The target was the CheY-like receiver region of a response regulator from Desulfocurvibacter africanus: MPISVLVLDSEKVFQTSVARKLRLHDIRVLTRPGFEGLKPILESLRFDALLLDAALLRASLDPLRAVLAAHPAMAVILTASSEDAAVVRQTSALVAECLVKPIHPDTLLASVERHAGEKPECAD

The starting binder was a nanobody, numbered here sequentially along its chain: QVQLVESGGGLVQPGGRLRLSCAASGFTFSGGYVQWYRQSPGTERELVAAIIIKIDLTDYGDSVKGRFTISRDNAKTTVYLEMNSLKPEDTATYYCSAGVRRTSYWGRGTQVTVSS

Folding the sequences together gives this model.
């Protein structure tokens, strides 16, 4: 059944490309530029995975920790450039996978399906 | 069961306006994440606009931003797409889609043709 993904990335071109690729594969996607205003969204919709740009964590890991504390079943897939090596090291125990930009769309799709696909759900 | 019925399409001149409606039933409307898509023959379908009903949070595809407005009427369980400054490239079949829990539902579409 449909996977749902929240994409947090401030780069509009990356957001658009990722969302288009995932939607073509029957994945429901919401994109946001950052953590601002995220709480009511996460209270209104359930997401299987968070695709998170490491640049959004340069100042603090606190937003990620807060999201995971409130939504522990959501898988986090980190996307990073070479300049975010410190964030990658600091988050290694929190995220399911880290993908280094530039990322081929098929690699991204495979990661989403690996970490968010076919989760067990109780029947009715 | 969940039903989505689009209406309001038609033929309009460049620069014109149309309002599409998506009448929804069979689910708790306030829990909906409703999207408008469009598709022309020979192209991939494209996200036009989306709304999280409960919090009235909206988003738009780049090609329509500033020209189209998505909205909802909770009493009528209807989502609207107001289309302004229409261009020939907006010609497409427009579909509404609702994500409810882990399932996507689709309407059968309404045709919009922008031509002189």
């Amino acid at each position: 059944m449909p996977i749902s993904v929240l994409v947090l990335d401030s780069e509009k071109v990356f957001q658009t490309s990722v969302a288009r690729k995932l939607r073509l594969h029957d994945i429901r996607v919401l994109t946001r530029p950052g953590f601002e205003g995220l709480k009511p969204i996460l209270e209104s919709l359930r997401f299987d995975a968070l695709l998170l740009d490491a640049a959004l964590l340069r100042a603090s890991l606190d937003p990620l920790r807060a999201v995971l504390a409130a939504h522990p079943a959501m898988a986090v897939i980190l996307t990073a450039s070479s300049e975010d090596a410190a964030v990658v090291r600091q988050t290694s125990a929190l995220v399911a996978e880290c993908l280094v930009k530039p990322i081929h769309p098929d690699t991204l799709l495979a990661s989403v399906e690996r970490h968010a696909g076919e989760k067990p759900e109780c029947a009715d | 069961q969940v039903q989505l019925v689009e209406s309001g399409g038609g033929l309009v001149q460049p620069g014109g306006r149309l309002r599409l409606s998506c009448a929804a039933s069979g689910f708790t409307f306030s829990g909906g994440y409703v999207q408008w898509y469009r598709q022309s023959p020979g192209t991939e379908r494209e996200l036009v606009a989306a709304i999280i009903i409960k919090i009235d949070l909206t988003d738009y595809g780049d090609s329509v931003k500033g020209r189209f407005t998505i909205s909802r009427d909770n009493a009528k369980t209807t989502v609207y797409l107001e289309m302004n400054s229409l261009k020939p490239e907006d010609t497409a079949t427009y579909y509404c889609s609702a994500g409810v829990r882990r399932t996507s539902y689709w309407g059968r579409g309404t045709q919009v043709t922008v031509s002189s």

The site ran from a target strand bearing Arg28 and Leu30 to a neighboring helix and loop bearing Pro40, Ile41 and Leu45. The nanobody's CDR loops covered this stretch, while its framework met the target's Arg20, Arg23 and Leu24 on another helix. All structures and binding outcomes here are computer predictions, not measurements.

## Round 1: I55V and D59A

Taken together, I55V and D59A appeared to disfavor predicted binding. In CDR2, Ile55 had rested against the target's Pro40 and Ile41, while Asp59 only grazed its Thr31. Both side chains shrank, but the variant could not be placed reliably, leaving the cause unclear. The starting design remained the running best.

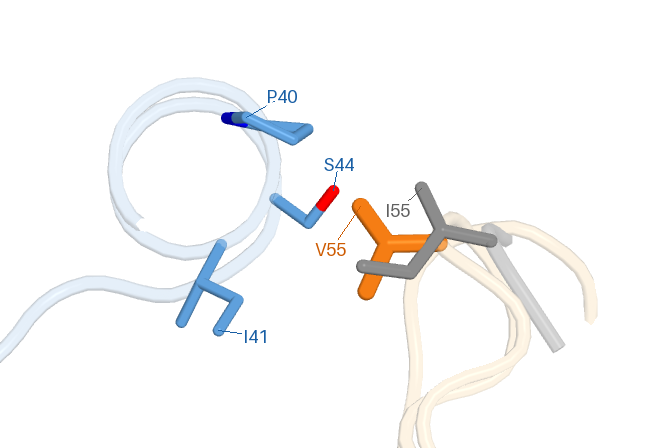
I55V overlaid on the earlier pose near target Pro40, Ile41 and Ser44, with the old side chain gray, the new one orange and target residues blue. These views use one predicted model apiece and draw its polar contacts as dashes; the text goes by what most predictions agree on, which may be fewer bonds.

## Round 2: Y33W

Y33W improved predicted binding and became the running best. In CDR1, Tyr33 had touched the target's Leu30 and Leu45 and hydrogen-bonded to the backbone of its Val29. Tryptophan gave up that bond, kept a backbone hydrogen bond to target Arg28, and spread across Arg28, Val29, Leu30, Leu45 and Phe47. The broader ring probably covered this largely hydrophobic patch better.

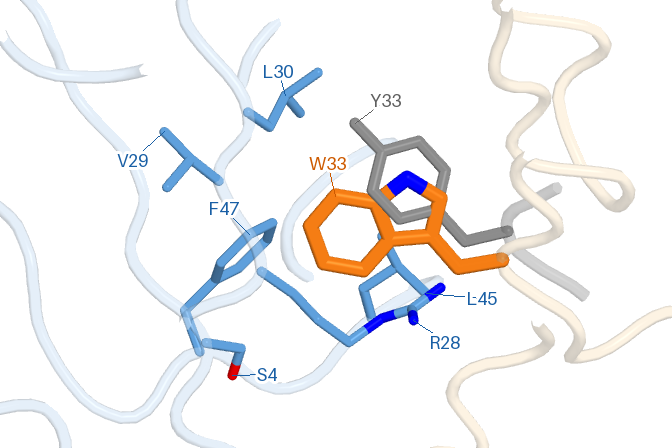
Y33W beside target Arg28, Val29, Leu30, Leu45 and Phe47.

## Round 3: S97Q

S97Q was predicted to be highly unfavorable for binding and was dropped. Ser97, in CDR3, had hydrogen-bonded to the target's Arg28. Glutamine can also accept hydrogen bonds, but no dependable complex emerged, perhaps because the longer side chain lacked room.

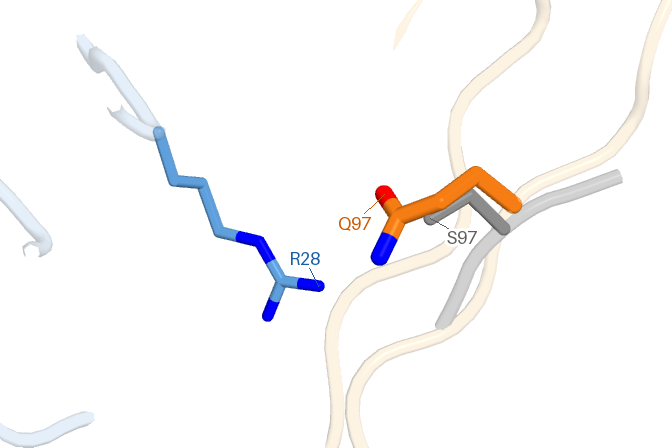
S97Q beside target Arg28.

## Round 4: I52Y and T103S

With I52Y and T103S, the complex was expected to form far less readily, so neither was kept. Ile52 in CDR2 had leaned on the target's Leu45, and Thr103 in CDR3 had brushed its Pro2. A bulky ring may not fit at 52, but the variant's pose was uncertain and the two effects could not be separated.

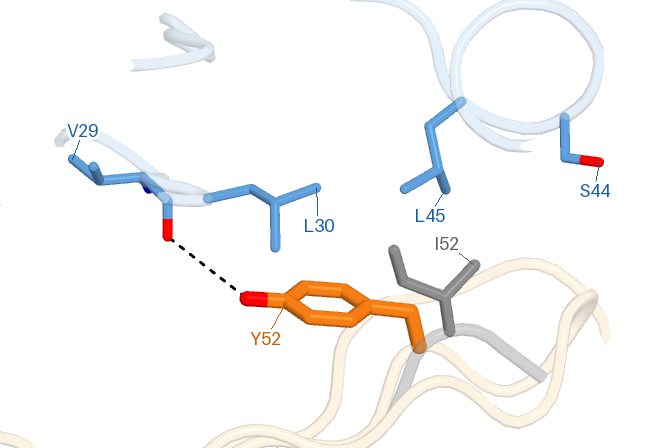
I52Y among target Val29, Leu30, Ser44 and Leu45.

## Round 5: W33L

W33L cost predicted affinity, and tryptophan stayed. Of the five target residues the ring had covered, leucine reached only Leu45, and the backbone hydrogen bond to Arg28 vanished. New contacts from the binder's Gln35, Tyr37 and Ile52 did not compensate. Position 33 seemed to need breadth as well as hydrophobicity.

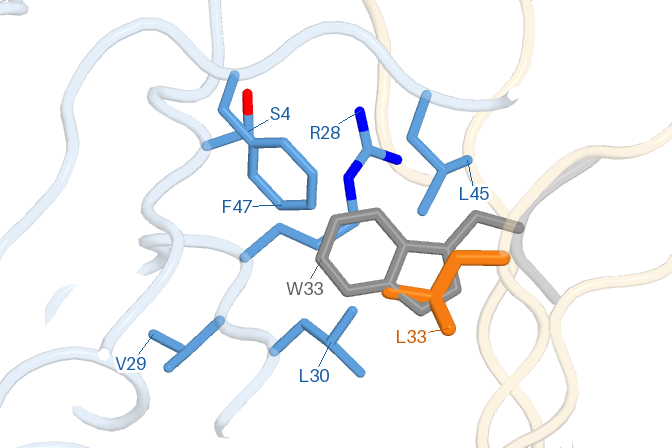
W33L beside target Arg28, Val29, Leu30, Leu45 and Phe47.

## Round 6: L57E

On its own, L57E appeared to weaken modelled binding and was set aside. Leu57 in CDR2 had lain against the target's Leu30 and Ile41. Glutamate kept Ile41, lost Leu30 and formed a salt bridge with target Arg32. That pairing may not have repaid the cost of putting a charge beside hydrophobic side chains.

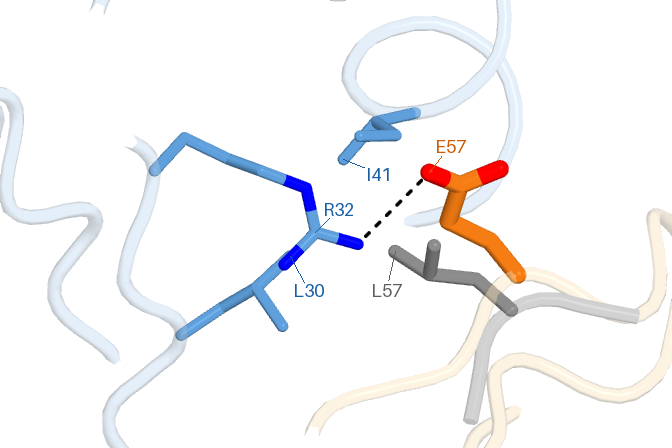
L57E near target Leu30, Arg32 and Ile41.

## Round 7: G99L

Relative to the running best, G99L improved predicted binding, and it was carried forward. Gly99 in CDR3, having no side chain, had scarcely reached the target's Arg28. Leucine settled against both Arg28 and target Pro2, plausibly filling empty space. Arginine is charged at its tip, but its stem offers a surface for nonpolar contact.

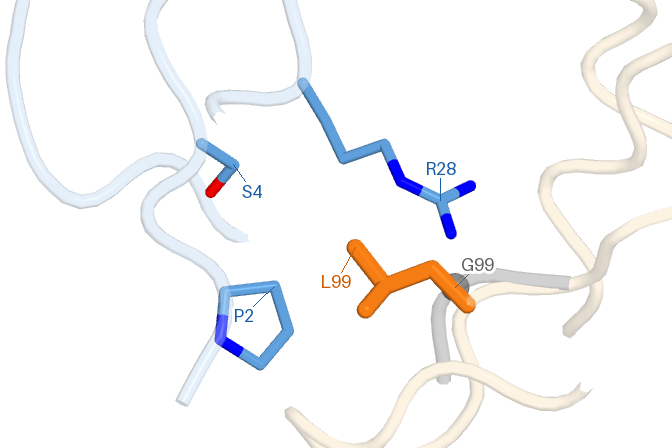
G99L beside target Pro2, Ser4 and Arg28.

## Round 8: S97I

S97I was unfavorable for predicted binding and was not kept. Isoleucine could not replace serine's hydrogen bond to the target's Arg28 and only skimmed that residue. The binder's Gln35 also stopped packing against it. Together with glutamine's result, this suggested that position 97 needed to be both small and polar.

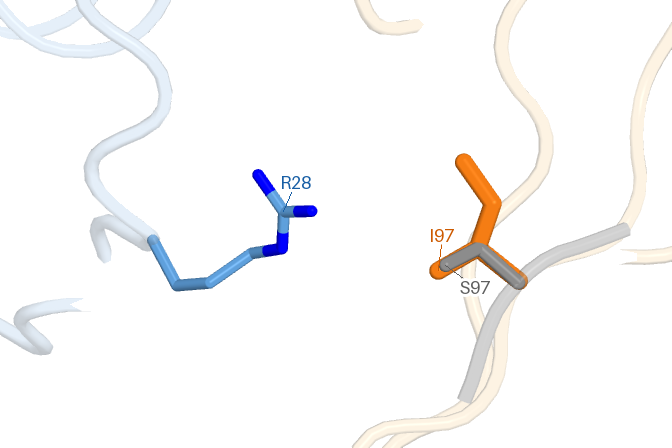
S97I beside target Arg28.

## Round 9: D59T and A98L

With D59T and A98L, the complex was predicted to form more readily, and both joined the running best. Position 59 traded faint contacts with the target's Arg23 and Thr31 for an equally faint one with its Leu30. In CDR3, Leu98 grazed target Arg28 just as alanine had. These contacts did not explain the gain, and neither mutation could be credited alone.

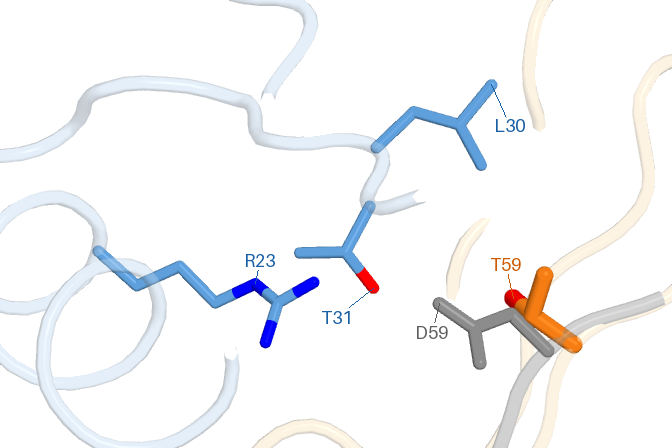
D59T near target Arg23, Leu30 and Thr31.

## Round 10: I55M and L99I

As a result of I55M and L99I, much predicted affinity was lost, and both were discarded. Met55 still touched the target's Pro40 and Ile41, while Ile99 kept Arg28 but no longer reached Pro2. Isoleucine branches closer to the backbone than leucine, which may have mattered, though methionine could also have contributed.

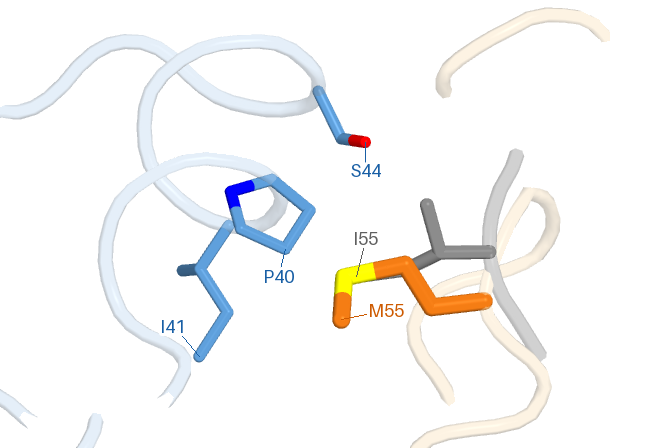
I55M beside target Pro40, Ile41 and Ser44.

## Round 11: I55V and R102K

Together, I55V and R102K appeared to disfavor predicted binding strongly, so neither was adopted. The shorter Val55 held the target's Pro40 but lost Ile41. In CDR3, Lys102 preserved arginine's contact with target Met1 and salt bridge to Asp48, added a hydrogen bond to the Pro2 backbone, and no longer crowded the like-charged Arg46. Lost packing at 55 was a plausible cause, but it was not isolated.

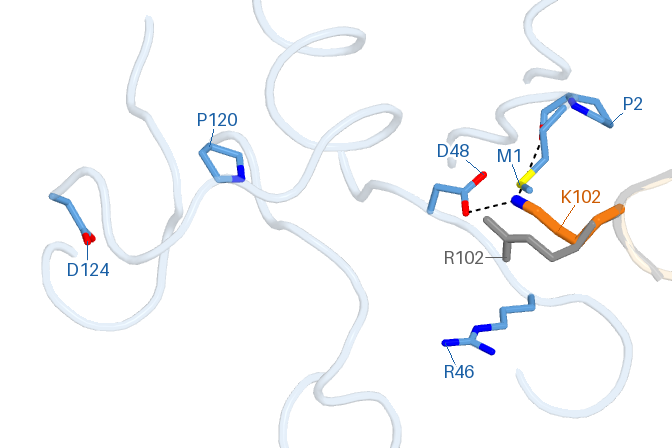
R102K near target Met1, Pro2, Arg46 and Asp48.

## Round 12: I52L

I52L sharply reduced predicted binding, and isoleucine stayed. Leucine retained the contact with the target's Leu45 and even added its Ile41, so the contacts did not account for the drop. Isoleucine's branching may have helped hold CDR2 in shape.

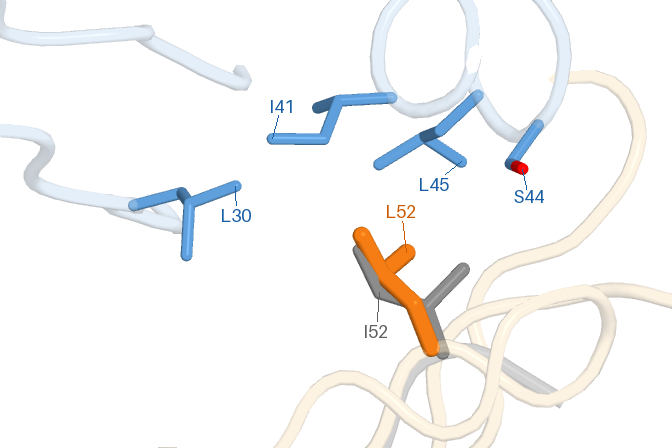
I52L among target Leu30, Ile41, Ser44 and Leu45.

## Round 13: L98W and L99F

L98W with L99F was highly unfavorable for modelled binding and went no further. Trp98 made no lasting contact with the target, while Phe99 touched its Pro2 and Arg28 as leucine had. The binder's Lys54 lost contact with target Ser44. Two adjacent aromatic rings may have been too bulky for CDR3.

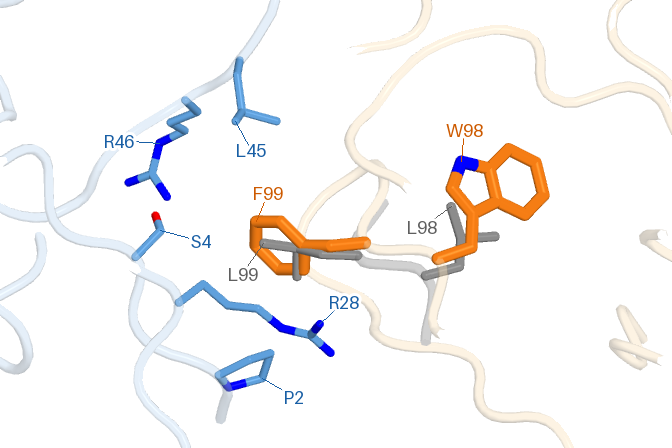
L98W and L99F near target Pro2, Arg28, Leu45 and Arg46.

## Round 14: I52N and L99V

With I52N and L99V, the complex was expected to form much less readily, and the running best stood. Asparagine put a polar group where Ile52 had met the target's Leu45, and valine shortened the side chain that had reached its Pro2 and Arg28. Either could have weakened packing, but there was no trustworthy pose to inspect.

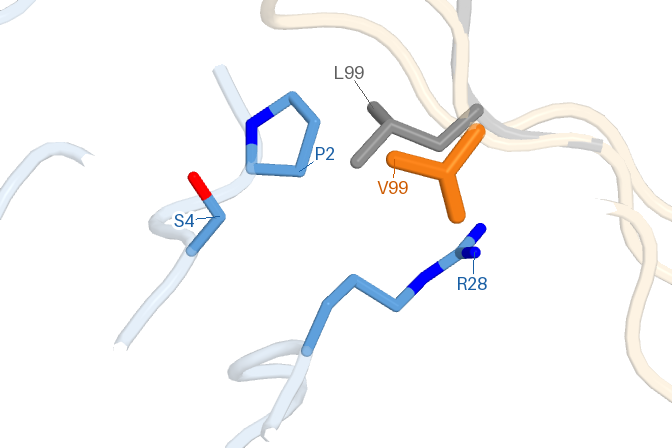
L99V overlaid on the earlier pose near target Pro2, Ser4 and Arg28.

## Round 15: Q35Y

Q35Y brought a large loss of predicted affinity and was rejected. Gln35 in CDR1 had hydrogen-bonded to the target's Arg28, as had the binder's Ser97. The variant found no convincing placement, possibly because a rigid ring could not fit where the amide had been.

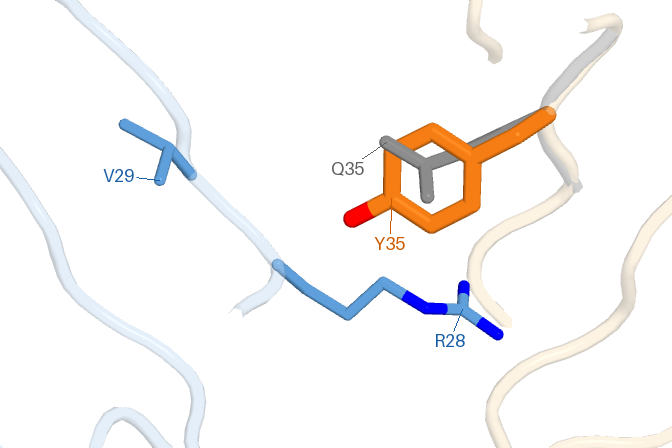
Q35Y overlaid on the earlier pose near target Arg28 and Val29.

## Round 16: I52M and R101N

Taken together, I52M and R101N appeared to weaken predicted binding greatly, and neither was retained. Ile52 had touched the target's Leu45, whereas Arg101 in CDR3 had no consistent partner on the target. The variant's pose was unreliable. The I52L result cast suspicion on position 52, without clearing R101N.

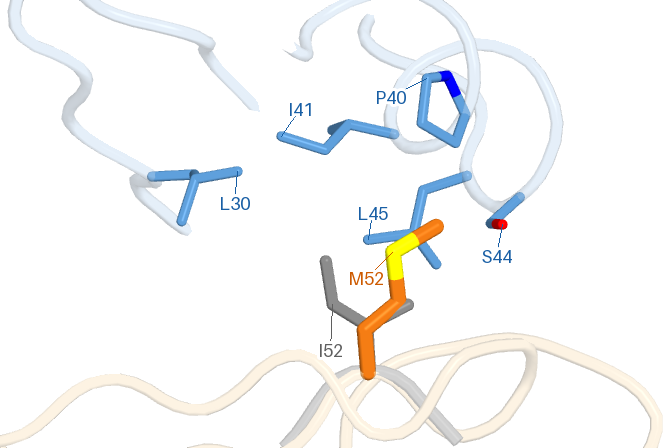
I52M overlaid on the earlier pose near target Leu30, Ile41 and Leu45.

## Round 17: G32V

G32V was unfavorable for predicted binding, so glycine stayed. Both residues made only glancing contact with the target's Leu45, offering no explanation. Glycine may have allowed a CDR1 backbone shape that valine resisted.

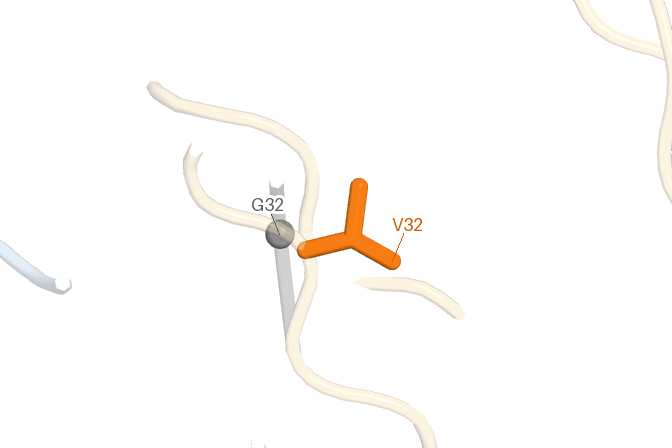
G32V, with no target residue close enough to be drawn.

## What the predictions favor

The best design came from round 9 and carried Y33W, D59T, A98L and G99L. Its interface was confidently modelled, and its predicted binding was far better than at the start.

Its sequence was: QVQLVESGGGLVQPGGRLRLSCAASGFTFSGGWVQWYRQSPGTERELVAAIIIKIDLTTYGDSVKGRFTISRDNAKTTVYLEMNSLKPEDTATYYCSLLVRRTSYWGRGTQVTVSS

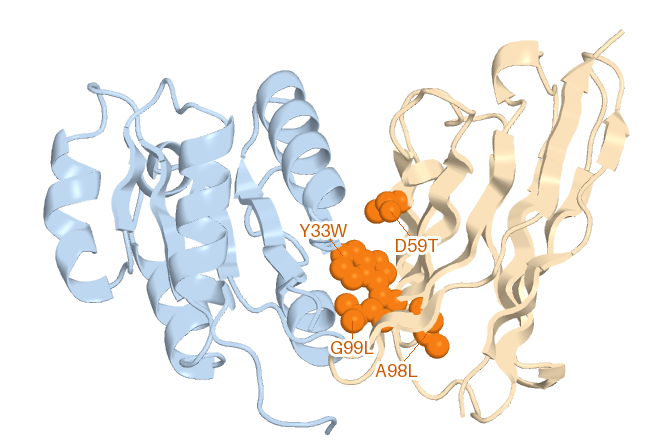
The final complex, with the target pale blue, the binder pale orange and the changed side chains as orange spheres.

The predictions favor a binder that surrounds the target's Arg28 and covers the hydrophobic patch beside it. That means a broad aromatic, tryptophan, at 33, hydrogen bonds to Arg28 from Gln35 and the small Ser97, and leucine at 99 reaching target Pro2. Ser104 also hydrogen-bonded to Arg28 but was never varied, and Thr59 and Leu98 were favored only as a pair.

In CDR2, the predictions favor aliphatic side chains: Ile52 against the target's Leu45, Leu57 against its Ile41 and, less certainly, Ile55 against its Pro40 and Ile41. Salt bridges completed the final interface, joining binder Glu44, Arg45, Asp62 and Arg102 to target Arg20, Asp26, Lys12 and Asp48 respectively, though none was tested alone.

The changes to avoid are larger side chains at 32, 35 and 97, leucine at 33, a negative charge at 57 and even a conservative swap at 52. An added contact or salt bridge was no guarantee of better predicted binding.